The binder, an antibody Fv, covers a patch of bacterial carbon monoxide dehydrogenase made of several strands, their adjoining loops and the start of a helix. Lysines and arginines mix there with acidic residues, glycines and leucines.

Target: MIKINEQFDVPFAGPCVVWDLLSDPRAVVGCVPGAALGEEHEDGTFDGTLTVKFGPTKVTFRAKIKLALDQAAMAGSVSARGKDNQGGTRFRATMSFKVMEQTEPPGSKVLIEGENEISGKLAGLVESGAKIVIKRTTAEFAENLAARCAGASA

Starting antibody: VH: QVQLVQSGAEVKKPGSSVKVSCKASGGNFRTQSTHWVRQAPGQGLEWMGGILPAYDYTDYNQRFKGRVTITADESTSTAYMELSSLRSEDTAVYYCARDIENEGGEFVLAYWGQGTLVTVSS VL: DIVMTQTPLSLSVTPGQPASISCRSSQSVSFDDTDTDLHWYLQKPGQSPQLLIYFASNRFSGVPDRFSGSGSGTDFTLKISRVEAEDVGVYYCMQTFKGRGTFGQGTKLEIK

Co-folded model of the target and the binder:
């Protein structure tokens, strides 16, 4: 179990701008390197893929993703379950986020909490690198989101 | 229709090494991991380790650390287990077994070879 | 290492009667609500092991429906609704949680 508790600032973008991006799954996927979003199903779940490098090993996950959004609270949750396409690894993840207004710096703050578990035949290799990969992916996501919010405000 | 055929019985002296082969037919050799399990006379089953060729990844039971090497040759669909520094207590039947098809996650030993008796005696 | 403890270690059963074998792990072997890394094998006399049940409750292809598995977390059960002569052998549970396998000690089933 790898837990995430992160926060980041989105300067000069109001909470509504940030929320519009976070509530749009296709915009969110565009902020995640190696990710692709597939079809939405009738039950509200999405297909998706994510390619991640664990040292010399490259793993492509196929996932089912479920969103739950609360527009009034500007909060949401994501749950995902998946397996790599070559039989080596499986994962489950739950993440929640909340957008809040912030005055210093002016703009918004995003809070992210999550639990991640990765297991499978590659567990020894993946377990040693998973925390670093998750931290890096979260940082890249935050940077890409902030850049998109800056463009939308202009 | 997955079949696993192992090399024949061997008699070895203490201190030597043995290399057992396991040729697979059917299924997907790259994505279905191959594992080795041994059974000493009158005893239970003991997992030794496995290989997943798609990632060139091996993992071993720590009880055999440094003595067991598992390899695979994709061109012949053959896995190998080499056990070195043999002792009399290594006398056992050695099985290869293959993961269930494309389940992902943890391995499930669905298909088994016929076993290879290795006898270690002076 | 995750220790797997089977009970009973030996079982003598009249043909046509049910049998039940327990397996307990020293820690949880469940990945989530649906994925439990616990499997059951039968080794008939003179043969290689054969898979019966995988992921706690899924019957492998060709296994008669008189075999069933249940349980989660640390406590698991294999049931045979009506024992037949061909069911003689040693039954093993095996966990594969986090990519490393451990077998139970085995349960020898005999016909009375």
């Amino acid at each position: 179990m790898i837990k995430i508790n992160e926060q980041f600032d989105v300067p000069f973008a109001g909470p509504c701008v940030v929320w519009d991006l976070l509530s749009d799954p296709r915009a969110v996927v565009g902020c995640v390197p190696g990710a692709a979003l597939g079809e939405e199903h009738e039950d509200g779940t999405f297909d998706g893929t994510l390619t991640v490098k664990f040292g010399p090993t490259k793993v492509t996950f196929r996932a089912k993703i479920k969103l739950a959004l609360d527009q009034a609270a500007m909060a949401g949750s994501v749950s995902a379950r998946g397996k790599d396409n070559q039989g080596g690894t499986r994962f489950r993840a739950t993440m929640s986020f909340k957008v809040m207004e912030q005055t210093e710096p002016p703009g918004s703050k995003v809070l992210i909490e999550g639990e991640n578990e990765i297991s499978g035949k590659l567990a020894g290799l993946v377990e040693s690198g998973a925390k670093i990969v998750i931290k890096r992916t979260t940082a890249e996501f935050a940077e890409n989101l902030a850049a998109r919010c800056a463009g939308a405000s202009a | 229709q997955v079949q696993l055929v192992q090399s024949g019985a061997e008699v070895k002296k203490p201190g030597s090494s043995v290399k057992v082969s396991c040729k697979a037919s059917g299924g997907n050799f790259r994505t279905q991991s191959t594992h080795w399990v041994r059974q000493a006379p009158g005893q239970g089953l003991e997992w030794m380790g496995g290989i997943l060729p798609a990632y060139d990844y091996t993992d071993y039971n720590q009880r055999f650390k440094g003595r067991v090497t598992i390899t695979a040759d994709e061109s012949t669909s053959t896995a190998y287990m080499e056990l070195s520094s043999l002792r009399s207590e290594d006398t056992a039947v050695y099985y290869c077994a293959r993961d269930i098809e494309n389940e992902g996650g943890e391995f499930v030993l669905a298909y088994w070879g016929q076993g290879t008796l290795v006898t270690v005696s002076s | 290492d995750i220790v797997m403890t089977q009970t009973p270690l030996s079982l003598s059963v009249t043909p046509g009667q049910p049998a039940s074998i327990s397996c307990r792990s020293s820690q949880s072997v469940s990945f989530d609500d649906t994925d439990t890394d616990l499997h059951w094998y039968l080794q008939k006399p003179g043969q290689s092991p054969q898979l019966l049940i995988y992921f706690a409750s899924n019957r492998f292809s060709g296994v008669p429906d008189r075999f069933s598995g249940s349980g989660s977390g640390t406590d698991f059960t294999l049931k045979i609704s009506r024992v037949e002569a061909e069911d003689v052998g040693v039954y093993y549970c095996m966990q594969t949680f986090k990519g490393r396998g451990t077998f139970g000690q085995g349960t020898k089933l005999e016909i009375k």

All structures and outcomes here are computed, not measured. Numbering is sequential along each chain, and each variant is built on and compared with the current lead, initially the starting antibody.

## Variant 1

Heavy-chain A54 rests against target Q86. Is binding lost with A54L?

Yes, predicted binding declines. No reliable bound structure emerges, but leucine may be too bulky here.

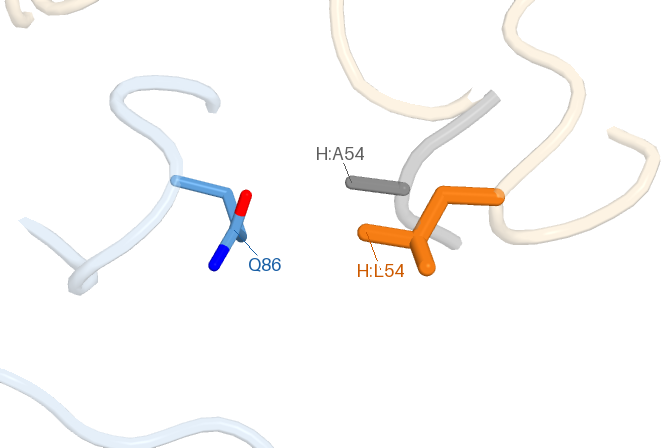
Heavy-chain A54L near target Q86, with the old side chain gray, the new one orange and target residues blue. Throughout, dashed lines are the polar contacts of just the one model drawn; the description keeps to bonds found in a majority of the models.

## Variant 2

The backbone of heavy-chain E103 hydrogen-bonds to target K83, while heavy-chain G105 grazes target G87 through R90, G120 and K121. Do E103D and G105V together impair binding?

No, modelled binding is left intact. D103 keeps the bond, and V105 meets R90 and bonds to K121 through its backbone. The added contacts bring no clear benefit, and neither mutation is kept.

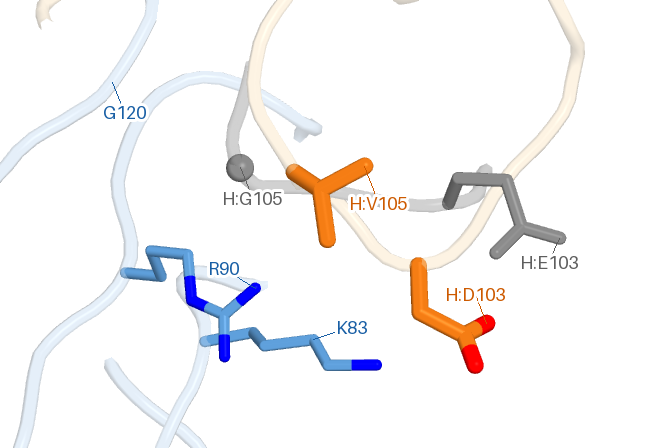
Heavy-chain E103D and G105V with target K83, R90 and G120.

## Variant 3

Heavy-chain Y55 lies against target T57, Q86 and L122 and hydrogen-bonds to D84. Would Y55R hold the target more firmly?

No, less firmly in the prediction, and the bound arrangement is uncertain. Arginine probably cannot replace a ring that offers both a broad nonpolar face and a hydrogen bond.

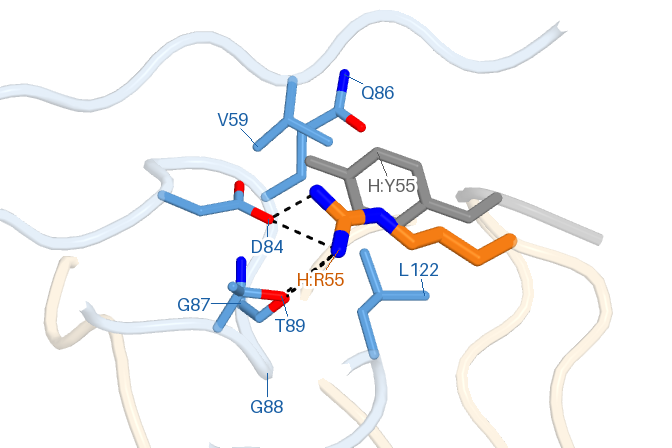
Heavy-chain Y55R amid target residues including D84, Q86 and L122.

## Variant 4

Light-chain D32 forms a salt bridge with target R81. Is binding lost with D32E?

No, it is predicted to be preserved. The longer acid also reaches target R92, but light-chain F31 loses its hold there and heavy-chain Y57 loses a bond to target G124. These changes may cancel, and the current lead stands.

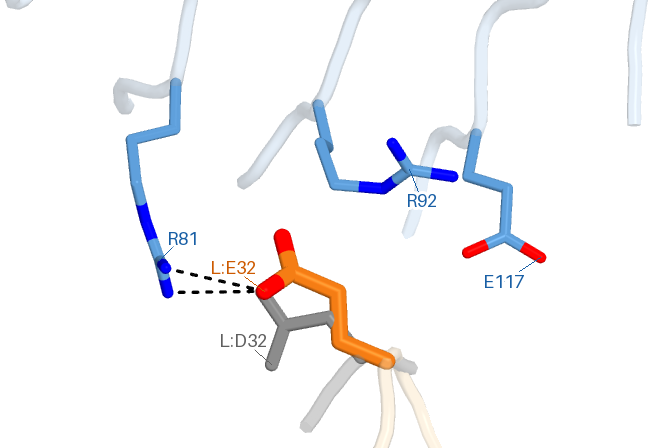
Light-chain D32E with target R81, R92 and E117.

## Variant 5

Light-chain D37 pairs its charge with target R90. Does D37L impair binding?

No, it improves computed binding, and this variant becomes the current lead. Leucine only brushes R90, but light-chain D35 now presses against that arginine and light-chain D32 bridges to target R92, although hydrogen bonds to target G124 and R92 disappear. Thinning a crowded cluster of acids may let the rest sit better.

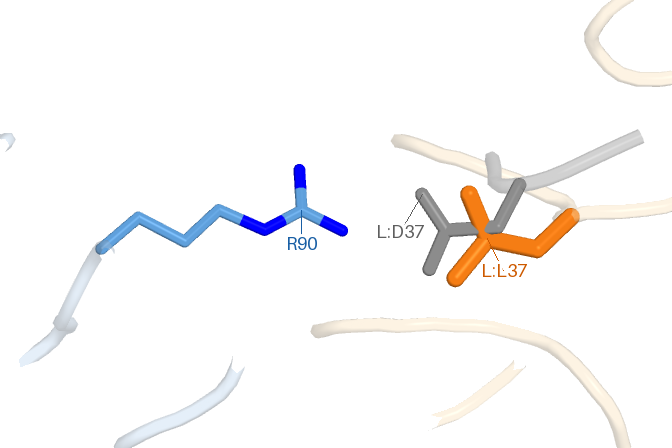
Light-chain D37L beside target R90.

## Variant 6

In the current lead, heavy-chain R30 hydrogen-bonds to target Q86. Would R30S give a firmer hold?

No, the expected hold is weaker. Serine makes no lasting target contact, probably because it is too short.

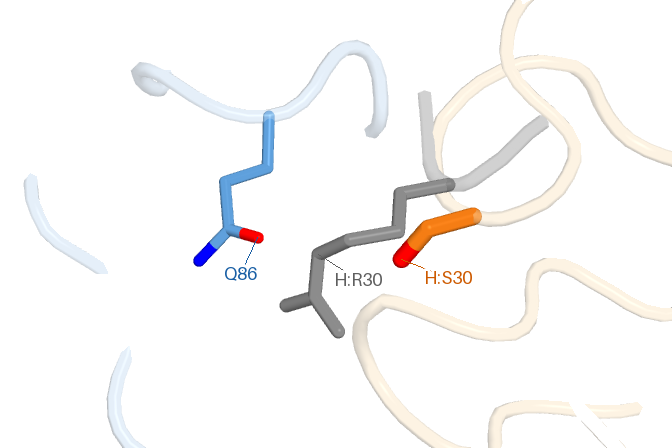
Heavy-chain R30S near target Q86.

## Variant 7

Heavy-chain L52 leans on target K121. Is binding lost with L52T?

Yes, predicted binding declines sharply, with no dependable structure to inspect. The smaller, more polar threonine may cover lysine's hydrocarbon stem poorly.

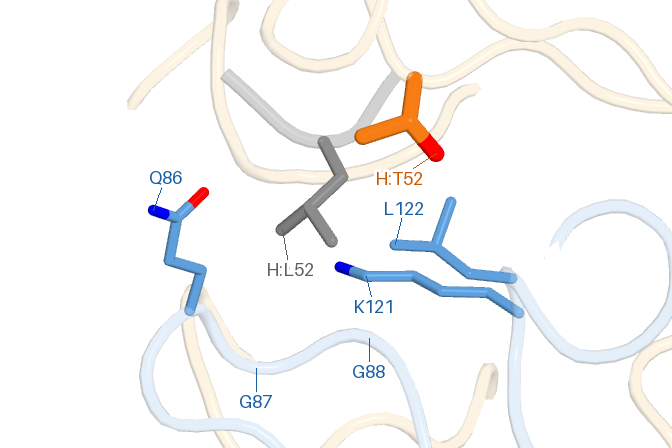
Heavy-chain L52T with target residues including K121 and L122.

## Variant 8

Heavy-chain E103 now lies against target K83 and forms a salt bridge with it. Does E103D alone impair binding?

No, computed binding is about the same. Aspartate retains both interactions, suggesting that either acid serves. The current lead keeps E103.

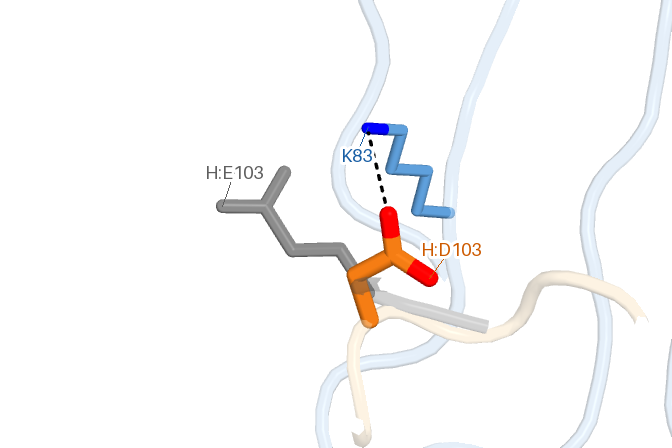
Heavy-chain E103D beside target K83.

## Variant 9

Heavy-chain L52 still sits against target K121. Would L52I grip the target more firmly?

No, the modelled grip loosens. Isoleucine touches K121 and L122, but the binder shifts, and among other changes heavy-chain Y55 trades its bond to target D84 for one to Q86. Isoleucine and threonine both branch close to the backbone, a shape that may fit poorly here.

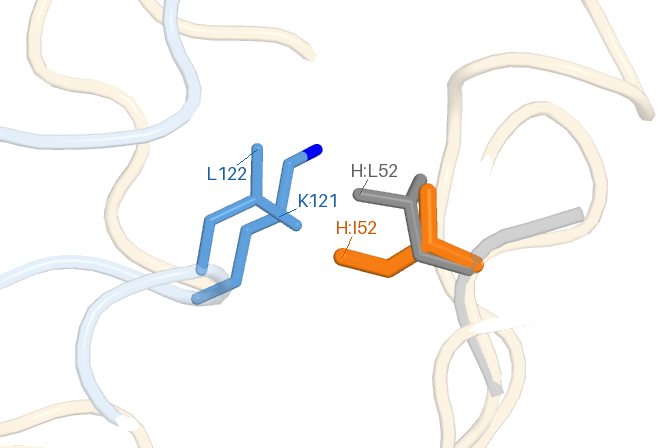
Heavy-chain L52I with target K121 and L122, the old binder superimposed on the new arrangement.

## Variant 10

Heavy-chain Y55 touches target T57, Q86 and L122 and bonds to D84. With light-chain L37 now present, is binding lost with Y55R?

Yes, predicted binding falls steeply, again without a trustworthy structure. Any attraction between arginine and D84 seems too little to make up for the ring.

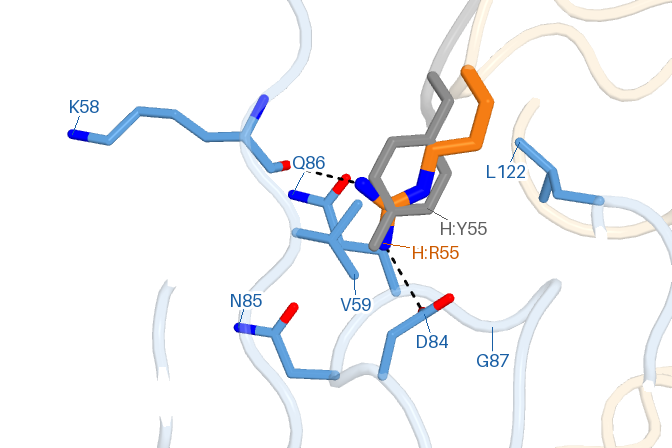
Heavy-chain Y55R among target residues including V59, D84 and L122.

## Variant 11

Heavy-chain R30 bonds to target Q86, and heavy-chain Y55 nestles among target T57, D84, Q86 and L122. Do R30L and Y55H impair binding?

Yes, modelled binding is impaired. Histidine keeps the D84 bond and similar neighbors, while leucine makes no consistent target contact. The lost Q86 bond could explain this, as with R30S, but the mutations' effects cannot be separated.

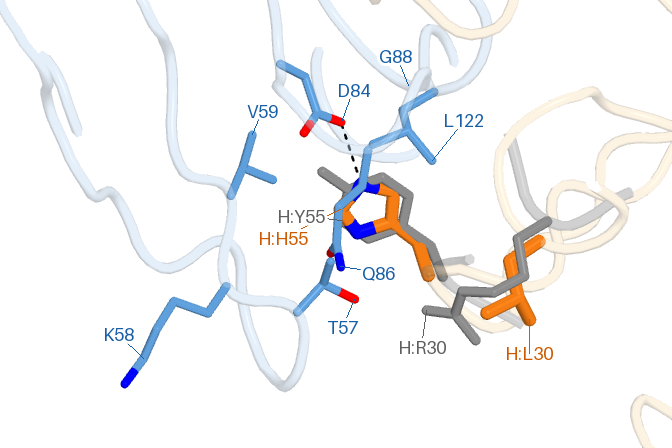
Heavy-chain R30L and Y55H with target residues including T57, D84 and Q86.

## Variant 12

Heavy-chain A54 remains against target Q86. Would the current lead hold on more firmly with A54L?

No, far less firmly by prediction. The binder again cannot be placed reliably, consistent with too little room for leucine.

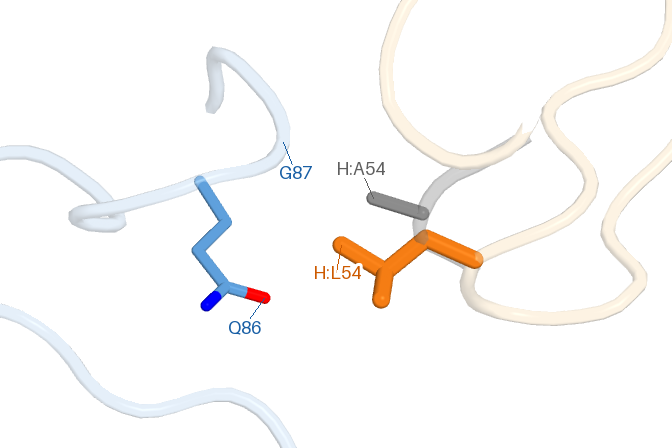
Heavy-chain A54L near target Q86 and G87.

## Variant 13

Heavy-chain G104 skims target G87 through R90, and light-chain D32 bridges to target R81 and R92. Is binding lost with G104Y and D32Y?

No, predicted binding is gained, and both enter the current lead. Y104 lies against R90, while Y32 covers target R92 and E117 and bonds to the R92 backbone. Light-chain K98 also gains a bond to the target I118 backbone. Broader contact may outweigh the lost salt bridges, though this variant cannot assign the credit.

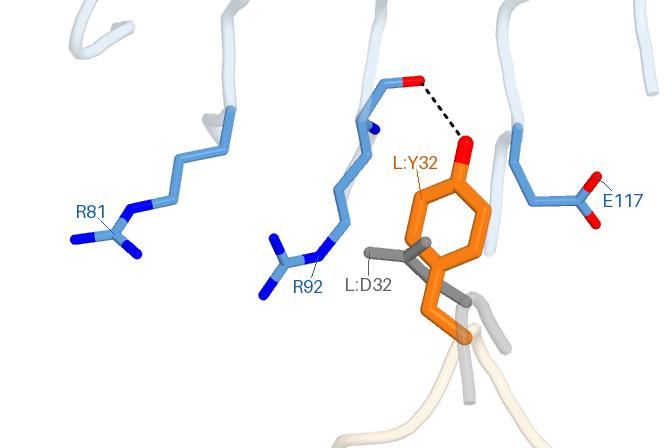
Light-chain D32Y with target R81, R92 and E117.

## Variant 14

Light-chain F31 spans target R90 through R92 and E117 through S119, and light-chain D35 pairs with R90. Do F31Q and D35Y impair binding?

Yes, computed binding weakens. Q31 bonds to the I118 backbone and Y35 touches S119. Losing the ring across the strands, the salt bridge, or both is the likely cost.

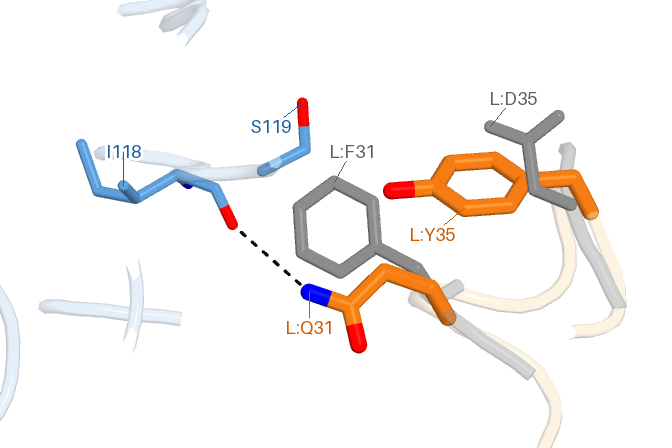
Light-chain F31Q and D35Y with target I118 and S119, the old binder superimposed on the new arrangement.

## Variant 15

Heavy-chain F107 presses on target K121. Would F107L hold the target more firmly?

Yes, more firmly in the prediction, and it joins the current lead. Leucine still touches K121, while heavy-chain L52 loses that contact. The contacts do not explain the gain.

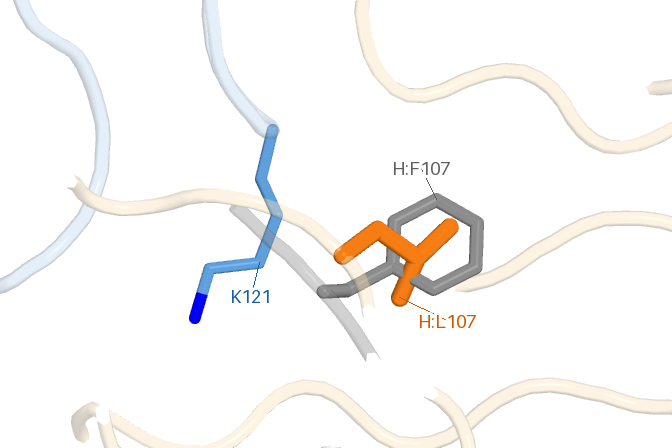
Heavy-chain F107L beside target K121.

## Variant 16

Heavy-chain A54 abuts target Q86, and light-chain G99 bonds backbone to backbone with target G120. Is binding lost with A54E and G99S?

Yes, expected binding drops greatly. S99 still bonds to G120, but E54 hardly meets Q86, and heavy-chain T31 lets go of target Q86 and K121. Crowding at position 54 would fit the A54L results, although serine may contribute.

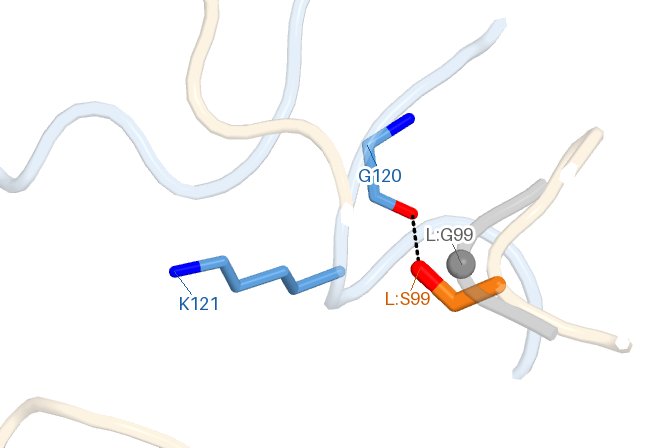
Light-chain G99S with target G120 and K121.

## Variant 17

Heavy-chain Y104 rests on target R90. Does the reversal Y104G impair binding?

No, predicted binding is left intact, though glycine only grazes target T89, R90 and G120. This suggests that light-chain D32Y supplies most of the gain in variant 13, with the caveat that heavy-chain F107L is now present. The current lead keeps Y104.

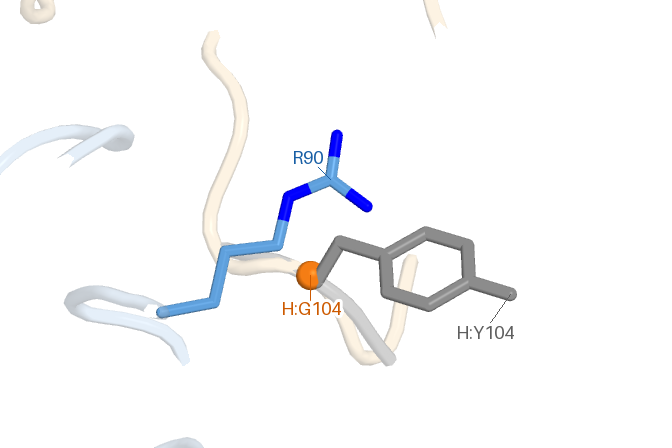
Heavy-chain Y104G beside target R90.

## What the predictions favor

The best design is variant 15, carrying light-chain D32Y and D37L with heavy-chain G104Y and F107L. Its predicted binding is far better than the starting antibody's, and its interface is modelled with moderate confidence.

Final antibody: VH: QVQLVQSGAEVKKPGSSVKVSCKASGGNFRTQSTHWVRQAPGQGLEWMGGILPAYDYTDYNQRFKGRVTITADESTSTAYMELSSLRSEDTAVYYCARDIENEYGELVLAYWGQGTLVTVSS VL: DIVMTQTPLSLSVTPGQPASISCRSSQSVSFYDTDTLLHWYLQKPGQSPQLLIYFASNRFSGVPDRFSGSGSGTDFTLKISRVEAEDVGVYYCMQTFKGRGTFGQGTKLEIK

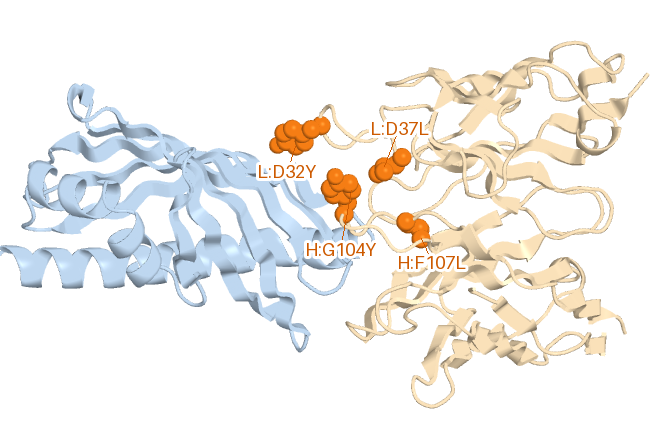
The final complex, with the target pale blue, the binder pale orange and side chains that differ from the start as orange spheres.

Around target D84, Q86 and L122, the predictions favor a heavy chain with a long hydrogen-bond donor at 30, a small alanine at 54 and a hydrogen-bonding ring at 55. Near target K121, they favor leucines at heavy-chain 52 and 107, with heavy-chain D99, never varied, supplying a salt bridge.

Across the target strands bearing R90, R92 and E117, the favored design has aromatic rings at light-chain 31 and 32 and leucine in place of the acid at light-chain 37. Light-chain D35 and heavy-chain E106 balance the charge of R90. Heavy-chain 103 accepts either acid, and heavy-chain 104 either glycine or tyrosine.

The predictions argue against serine at heavy-chain 30, threonine or isoleucine at 52, bulk at 54 and arginine at 55, and against replacing light-chain F31 and D35 together.